The starting design was a helical minibinder of 74 residues, and the model could not place it with confidence on its target, a bacterial polyketide cyclase. Every structure and outcome described here was computed by structure prediction, and no binding was measured.

Target sequence: MGSVIREVIVDASPESVWQTIGNFAEGPRLTTPDIFVDCRLVEPDLRQMTFADGKVVHERLIARDEQARRIVWAWEGEEVRHDNTSMQVFAENDGRSRLVWIHDTAPDELCGWLAAAMDQLAPEIRRSLEALD

Starting binder sequence: MEEFFKKMIEEAEKLYEEIKDNKNPEKVRKLKYERAEEVFERLKKELGLEDLSDPDGILFIIIFAAIVAPLRSQ

Predicted starting complex, target first:
Amino acid sequence: MGSVIREVIVDASPESVWQTIGNFAEGPRLTTPDIFVDCRLVEPDLRQMTFADGKVVHERLIARDEQARRIVWAWEGEEVRHDNTSMQVFAENDGRSRLVWIHDTAPDELCGWLAAAMDQLAPEIRRSLEALD
Amino acid sequence: MEEFFKKMIEEAEKLYEEIKDNKNPEKVRKLKYERAEEVFERLKKELGLEDLSDPDGILFIIIFAAIVAPLRSQ
């Protein structure tokens, strides 16, 4: 089990950022439109996300806390023994947002891949959130 | 694992050179993912890494597609 943590400063209000990040059904399509061509609920707490090549992944909602502006889900896949992913939005003193993105994942070898993927995706997420403000 | 990432970057740069003047964004996106899958399987075999923790290549494909710059610069 390993953990990867990234923080992203977003030039958008915490309310605007949370409106997108906290939307379990639509969030990934809005934040990473270059990656996912489709994102939809296949059960009330399970989203199916489709890549441009037709591959799909499934993620299950674990927790959503409106007051904390925190959403938690798990990537469900045969290569994943355990995953707990969270995003949480904090207000900065200057009206910007701090987005905290955490993967707690097993096997540990996935954490190297996740860190690299998160580093590549973070600029797209920030750009998308700022454009939607 | 370090050599795998180095070769991934080299292959992404080759693809960028192939597509940088392509004006069809849907074809570019499709080619990125198709090339990513081909590159993943080839490098896994060449480097003897058939037991990777990402055997479906989901995370590799995300990283590869994100590196190839033309869609990200929009």

The mutation D56E, in the binder's third helix, was predicted to strengthen binding. The binder now took a defined position, with E56 lying against target L110 and W113. Since the charge was unchanged, the extra methylene probably helped by reaching these nonpolar side chains. This mutant became the current lead, the design on which further mutations were made and against which they were judged.

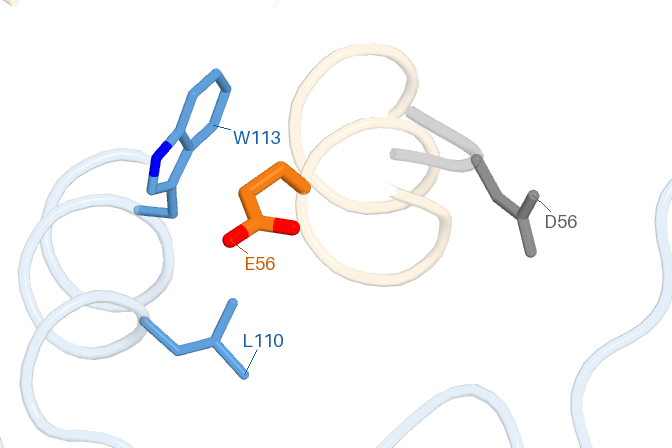
D56E beside target L110 and W113, with the old binder laid onto the new pose (old side chain gray, new orange, target residues blue). Dashes in these pictures mark polar contacts in a single prediction; only those that persist from model to model count as bonds in the text.

With I58N, predicted affinity fell. Binder I58 had nestled against target F51, V57 and W75, whereas the mutant could not be placed reliably. A polar amide was presumably a poor match for that hydrophobic cluster, and isoleucine stayed.

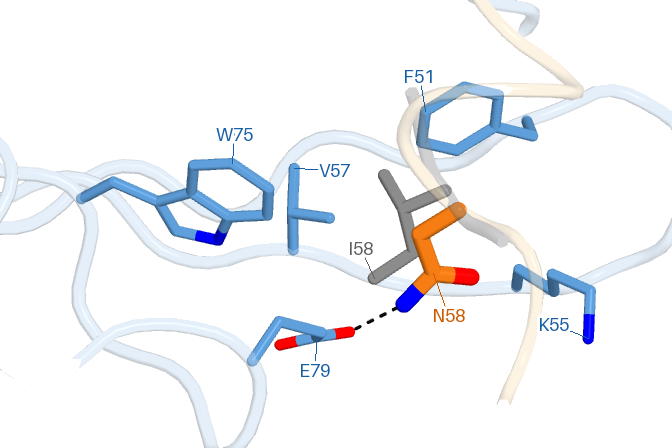
I58N among target F51, V57 and W75.

L59K also made binding less likely, by the model, and was dropped. The leucine had touched target W75, L110, W113 and L114; with lysine, the binder's position became uncertain. The likely cost was burying a charge without a partner.

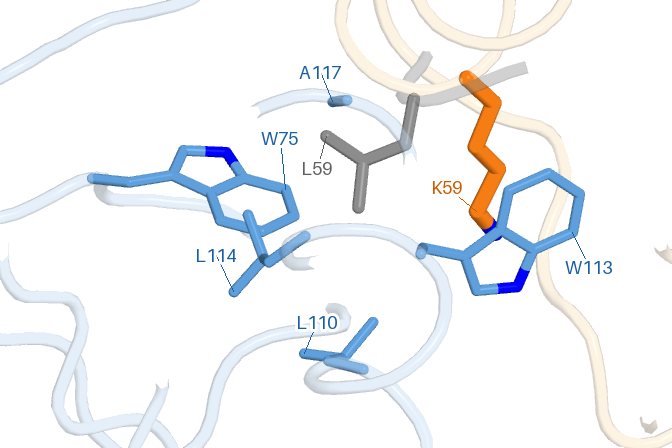
L59K with target W75, L110, W113 and L114.

The double mutant P25D and I62F was predicted to bind far more weakly and had no settled pose. Binder P25, in the second helix, had made no consistent target contact, while I62 had rested on target F51 and L121. A phenyl ring may have crowded that spot, but neither mutation was tried alone. Both were discarded.

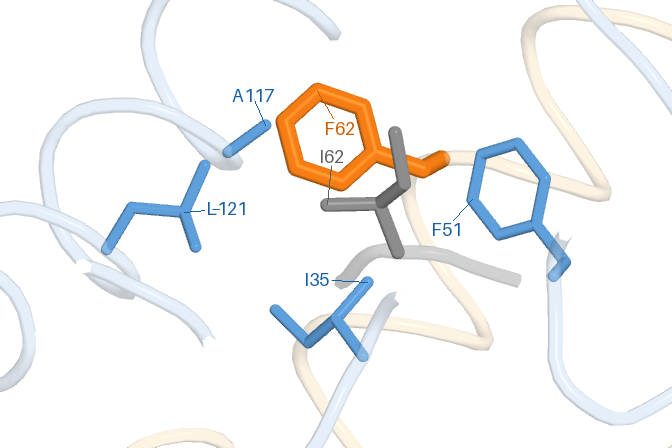
I62F near target I35, F51 and L121.

R29F with A65D left predicted affinity about the same, so the lead stood. Binder residue 29 shifted from target V37 and A52 to A52 and D53, and residue 65 only grazed target I35 in either form. Elsewhere, contacts gained with target E79 and V80 may have offset others lost at A52 and L110.

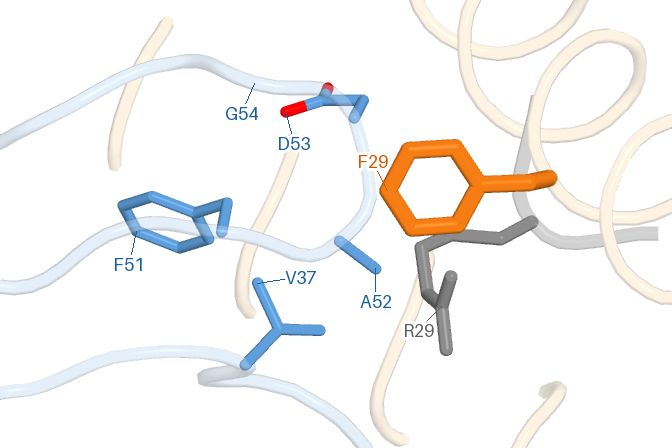
R29F near target V37, A52 and D53, with the old binder laid onto the new pose.

Together, K32R and L59D sharply lowered predicted affinity and were rejected. Binder K32 had merely brushed target D34, whereas L59 had occupied the hydrophobic patch around target W75 and W113. The defined pose vanished, as with L59K, making a charge at position 59 the likelier cause.

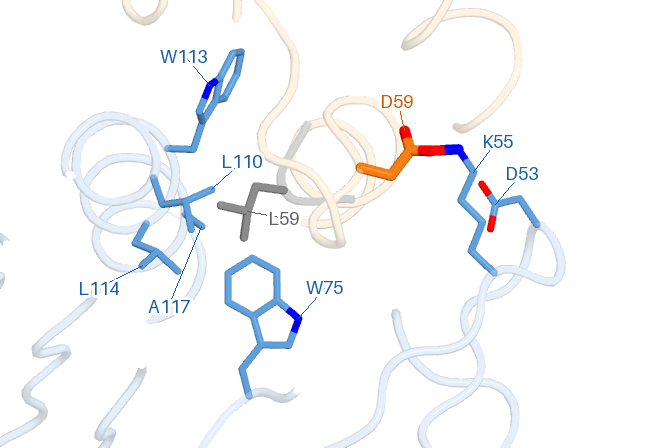
L59D with target W75, L110, W113 and L114.

E37Y made little difference to predicted binding. It replaced a like-charge approach to target D53 with a hydrogen bond and packing, but binder Y33 lost its own contact with D53. The effects may have cancelled, and glutamate was retained.

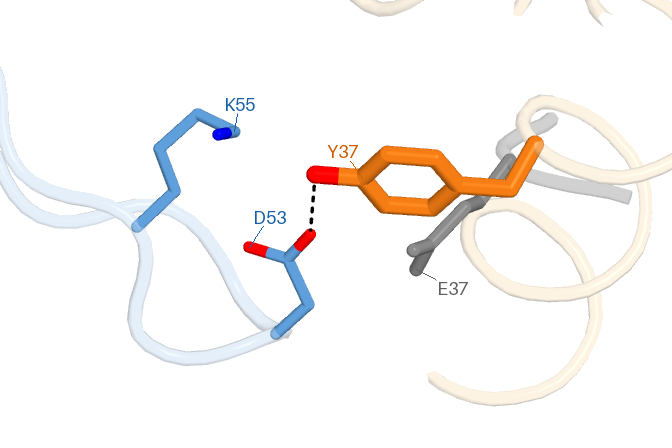
E37Y beside target D53 and K55.

The mutant carrying R29P and D54Y was far less likely to bind, by the model, and was set aside. Binder R29 had lain against target V37 and A52, and binder D54 against target E79; now no reliable placement emerged. Proline may have disrupted the second helix, or tyrosine may have fitted poorly at the start of the third.

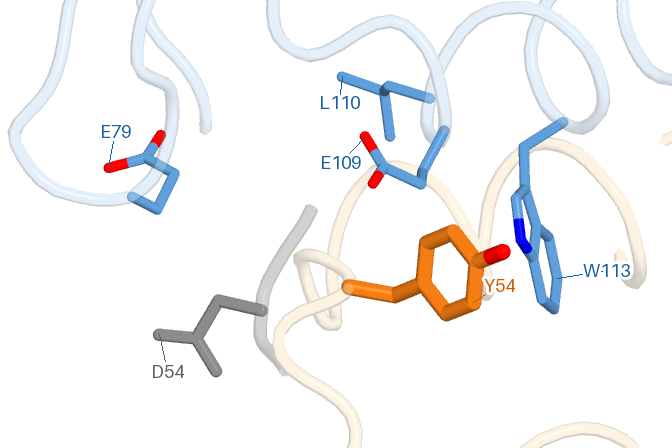
D54Y near target E79, L110 and W113, with the mutant laid onto the earlier design's pose.

Y33F with A69K raised predicted affinity greatly, giving a new lead. Binder F33 kept the tyrosine's contacts with target I35, F51, A52 and D53, but gave up its hydrogen bond to the I35 backbone. Residue 69 left target D34 and only skimmed E124. Meanwhile binder R29 gained a salt bridge to target D34, and binder E37 met target K55. The second helix may have seated better, though neither mutation could be credited separately.

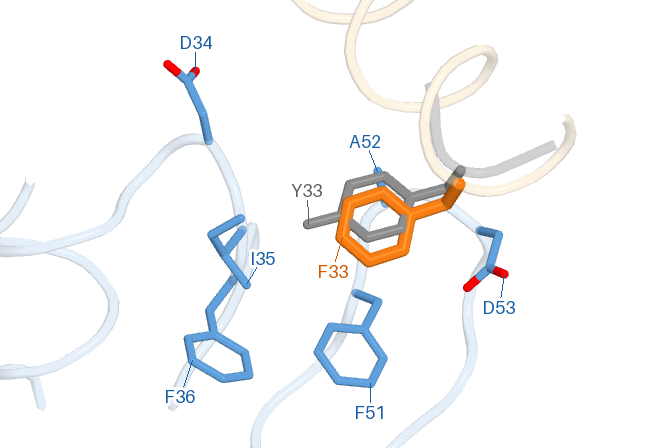
Y33F among target I35, F51, A52 and D53.

P70N was predicted to strengthen binding and was carried forward. Proline had scarcely reached target E124, whereas asparagine hydrogen-bonded to target Q120, including its backbone, and to R127. These bonds, perhaps helped by removing a proline from a helix, apparently outweighed the loss of binder R29's salt bridge.

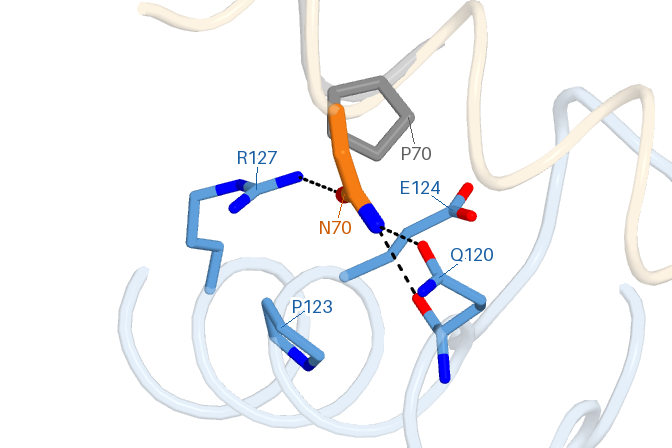
P70N with target Q120, P123, E124 and R127.

N70K lowered predicted affinity, so asparagine remained. Lysine kept a hydrogen bond to target Q120 but lost those to its backbone and to R127, and contacts elsewhere shifted. A short, neutral amide, able to both donate and accept hydrogen bonds, seemed better suited to a site beside an arginine.

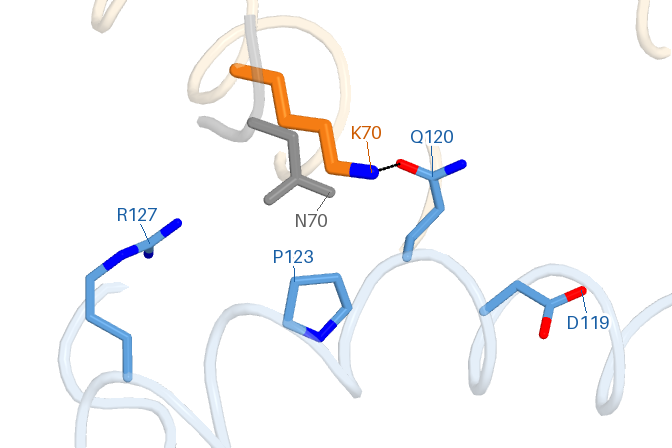
N70K near target Q120, P123 and R127.

R29F paired with A66T was predicted to weaken binding and was not kept. Binder F29 added target D34 to the arginine's contacts with V37 and A52, and T66 added target L121 to the alanine's contact with Q120. Binder F33 lost touch with target D53, but the contacts did not clearly explain the decline.

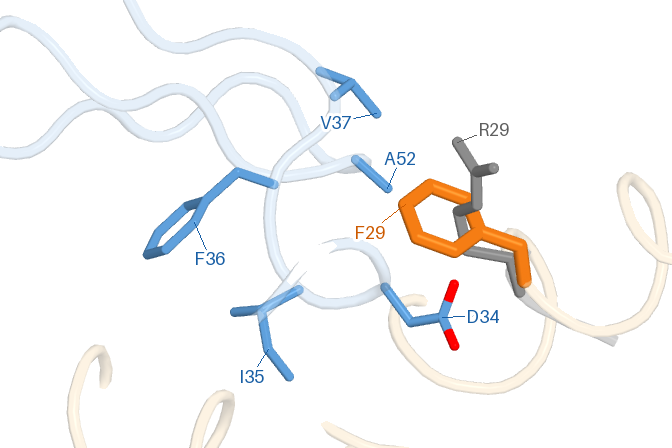
R29F beside target D34, V37 and A52.

With F60W and I63L, predicted affinity fell steeply, and the lead was unchanged. Binder residue 60 stayed on target W113, while residue 63 moved from target W113, A116 and A117 to A116 and Q120. The start of the third helix also lost contacts with target E79 and V80. Both mutations preserved hydrophobic character, which suggested that shape mattered at one or both positions.

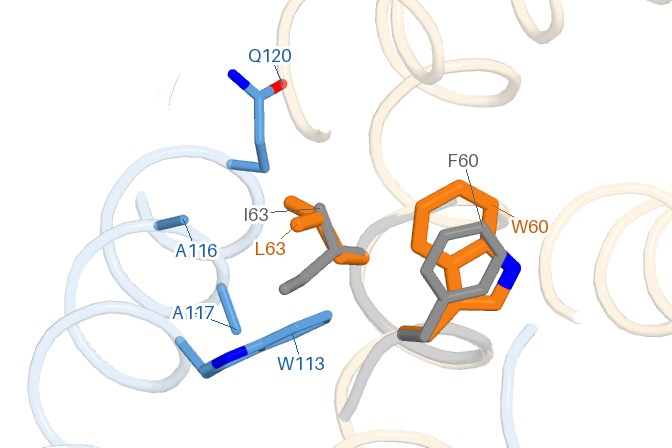
I63L and F60W with target W113, A116, A117 and Q120.

P55V with I61S made binding more likely, by the model, and both joined the lead. Valine kept the proline's contacts with target W75 and L110 but not E79 or V80, and serine gave up the isoleucine's contact with target K55. Elsewhere, binder R29 regained its salt bridge to target D34, and binder I62 reached target I35. As the mutated residues themselves lost contacts, the benefit may have been indirect.

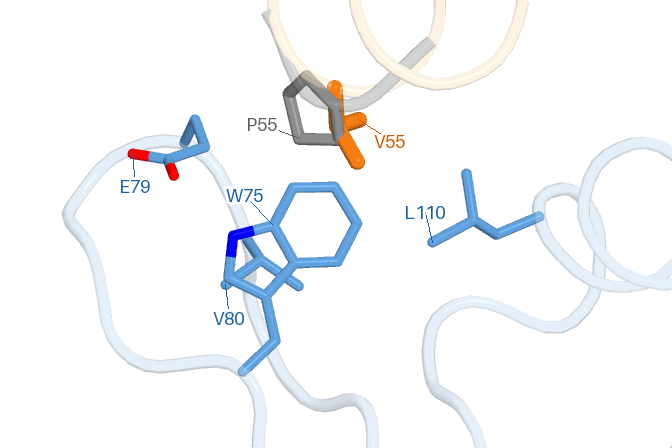
P55V among target W75, E79, V80 and L110.

The triple mutant K32M, S53T and K69A had higher predicted affinity and became the current lead. Binder residue 32 still only brushed target D34, and T53 made a new, glancing contact with target E79. Binder K69 had by now formed a salt bridge to target D34; alanine lost it but stayed in contact. Binder R29 gained a hydrogen bond to the backbone of target P33, which may have helped. No single mutation could be credited, but lysine at 69 was evidently dispensable here.

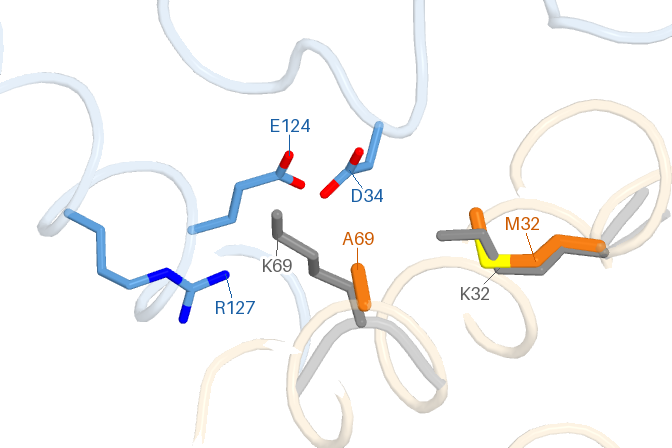
K69A and K32M near target D34, E124 and R127.

D54E left predicted binding essentially unchanged and was not adopted. Glutamate traded the aspartate's backbone hydrogen bond with target E79 for packing against it. Either acid left two negative charges close together.

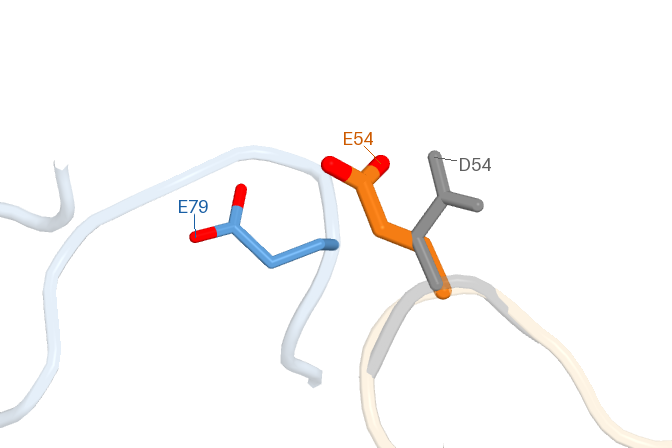
D54E beside target E79.

Combining R29K, E56Q and L59I also had no clear effect on predicted affinity, and the lead stood. Each new residue kept its predecessor's target partners: P33 and D34 for lysine, L110 and W113 for glutamine, and W75, W113 and L114 for isoleucine. This fitted the idea that length mattered more than charge at position 56.

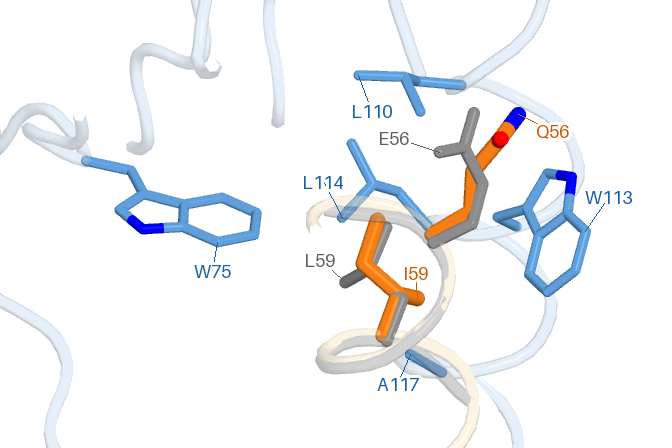
L59I and E56Q with target W75, L110, W113 and L114.

The I67V mutant was about as likely to bind as the current lead, by the model, and was not taken up. Both side chains leaned on target Q120, so isoleucine's extra carbon seemed to add little.

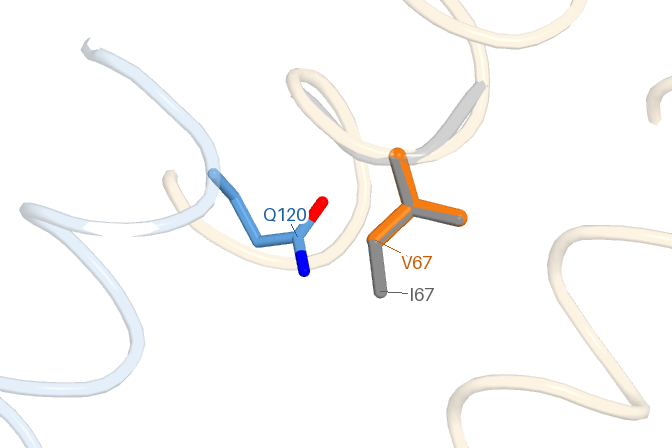
I67V beside target Q120.

The best design overall therefore carried K32M, Y33F, S53T, P55V, D56E, I61S and P70N, with position 69 back at alanine. It had a confidently modelled interface and was predicted to bind far more strongly than the starting design.

Final binder sequence: MEEFFKKMIEEAEKLYEEIKDNKNPEKVRKLMFERAEEVFERLKKELGLEDLTDVEGILFSIIFAAIVANLRSQ

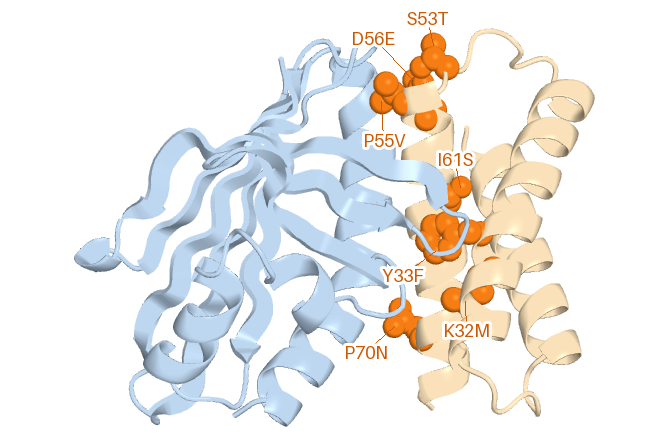
The whole final complex, with the target pale blue, the binder pale orange and side chains that differ from the start as orange spheres.

Against this target, the predictions favored a helix with a closely fitted hydrophobic face. Binder V55, I58, L59 and I62 covered the surface around target F51, W75, L110, L114 and L121, while binder F60 and I63 met target W113 alongside binder M1, F4, F5 and L52. Position 56 did better with the reach of glutamate than with aspartate, and glutamine appeared acceptable. From the second helix, F33 supplied an aromatic ring against target I35 and F51.

Around that core, the model favored matched polar groups: a positive side chain at binder position 29 for target D34, and asparagine at 70 for target Q120 and R127. Positions 37 and 67 tolerated the replacements tried. The predictions argued against a polar residue at 58, a charge at 59 and lysine at 70. They also disfavored P25D with I62F, R29P with D54Y, F60W with I63L and, less strongly, R29F with A66T, although the responsible member of each pair remained unknown.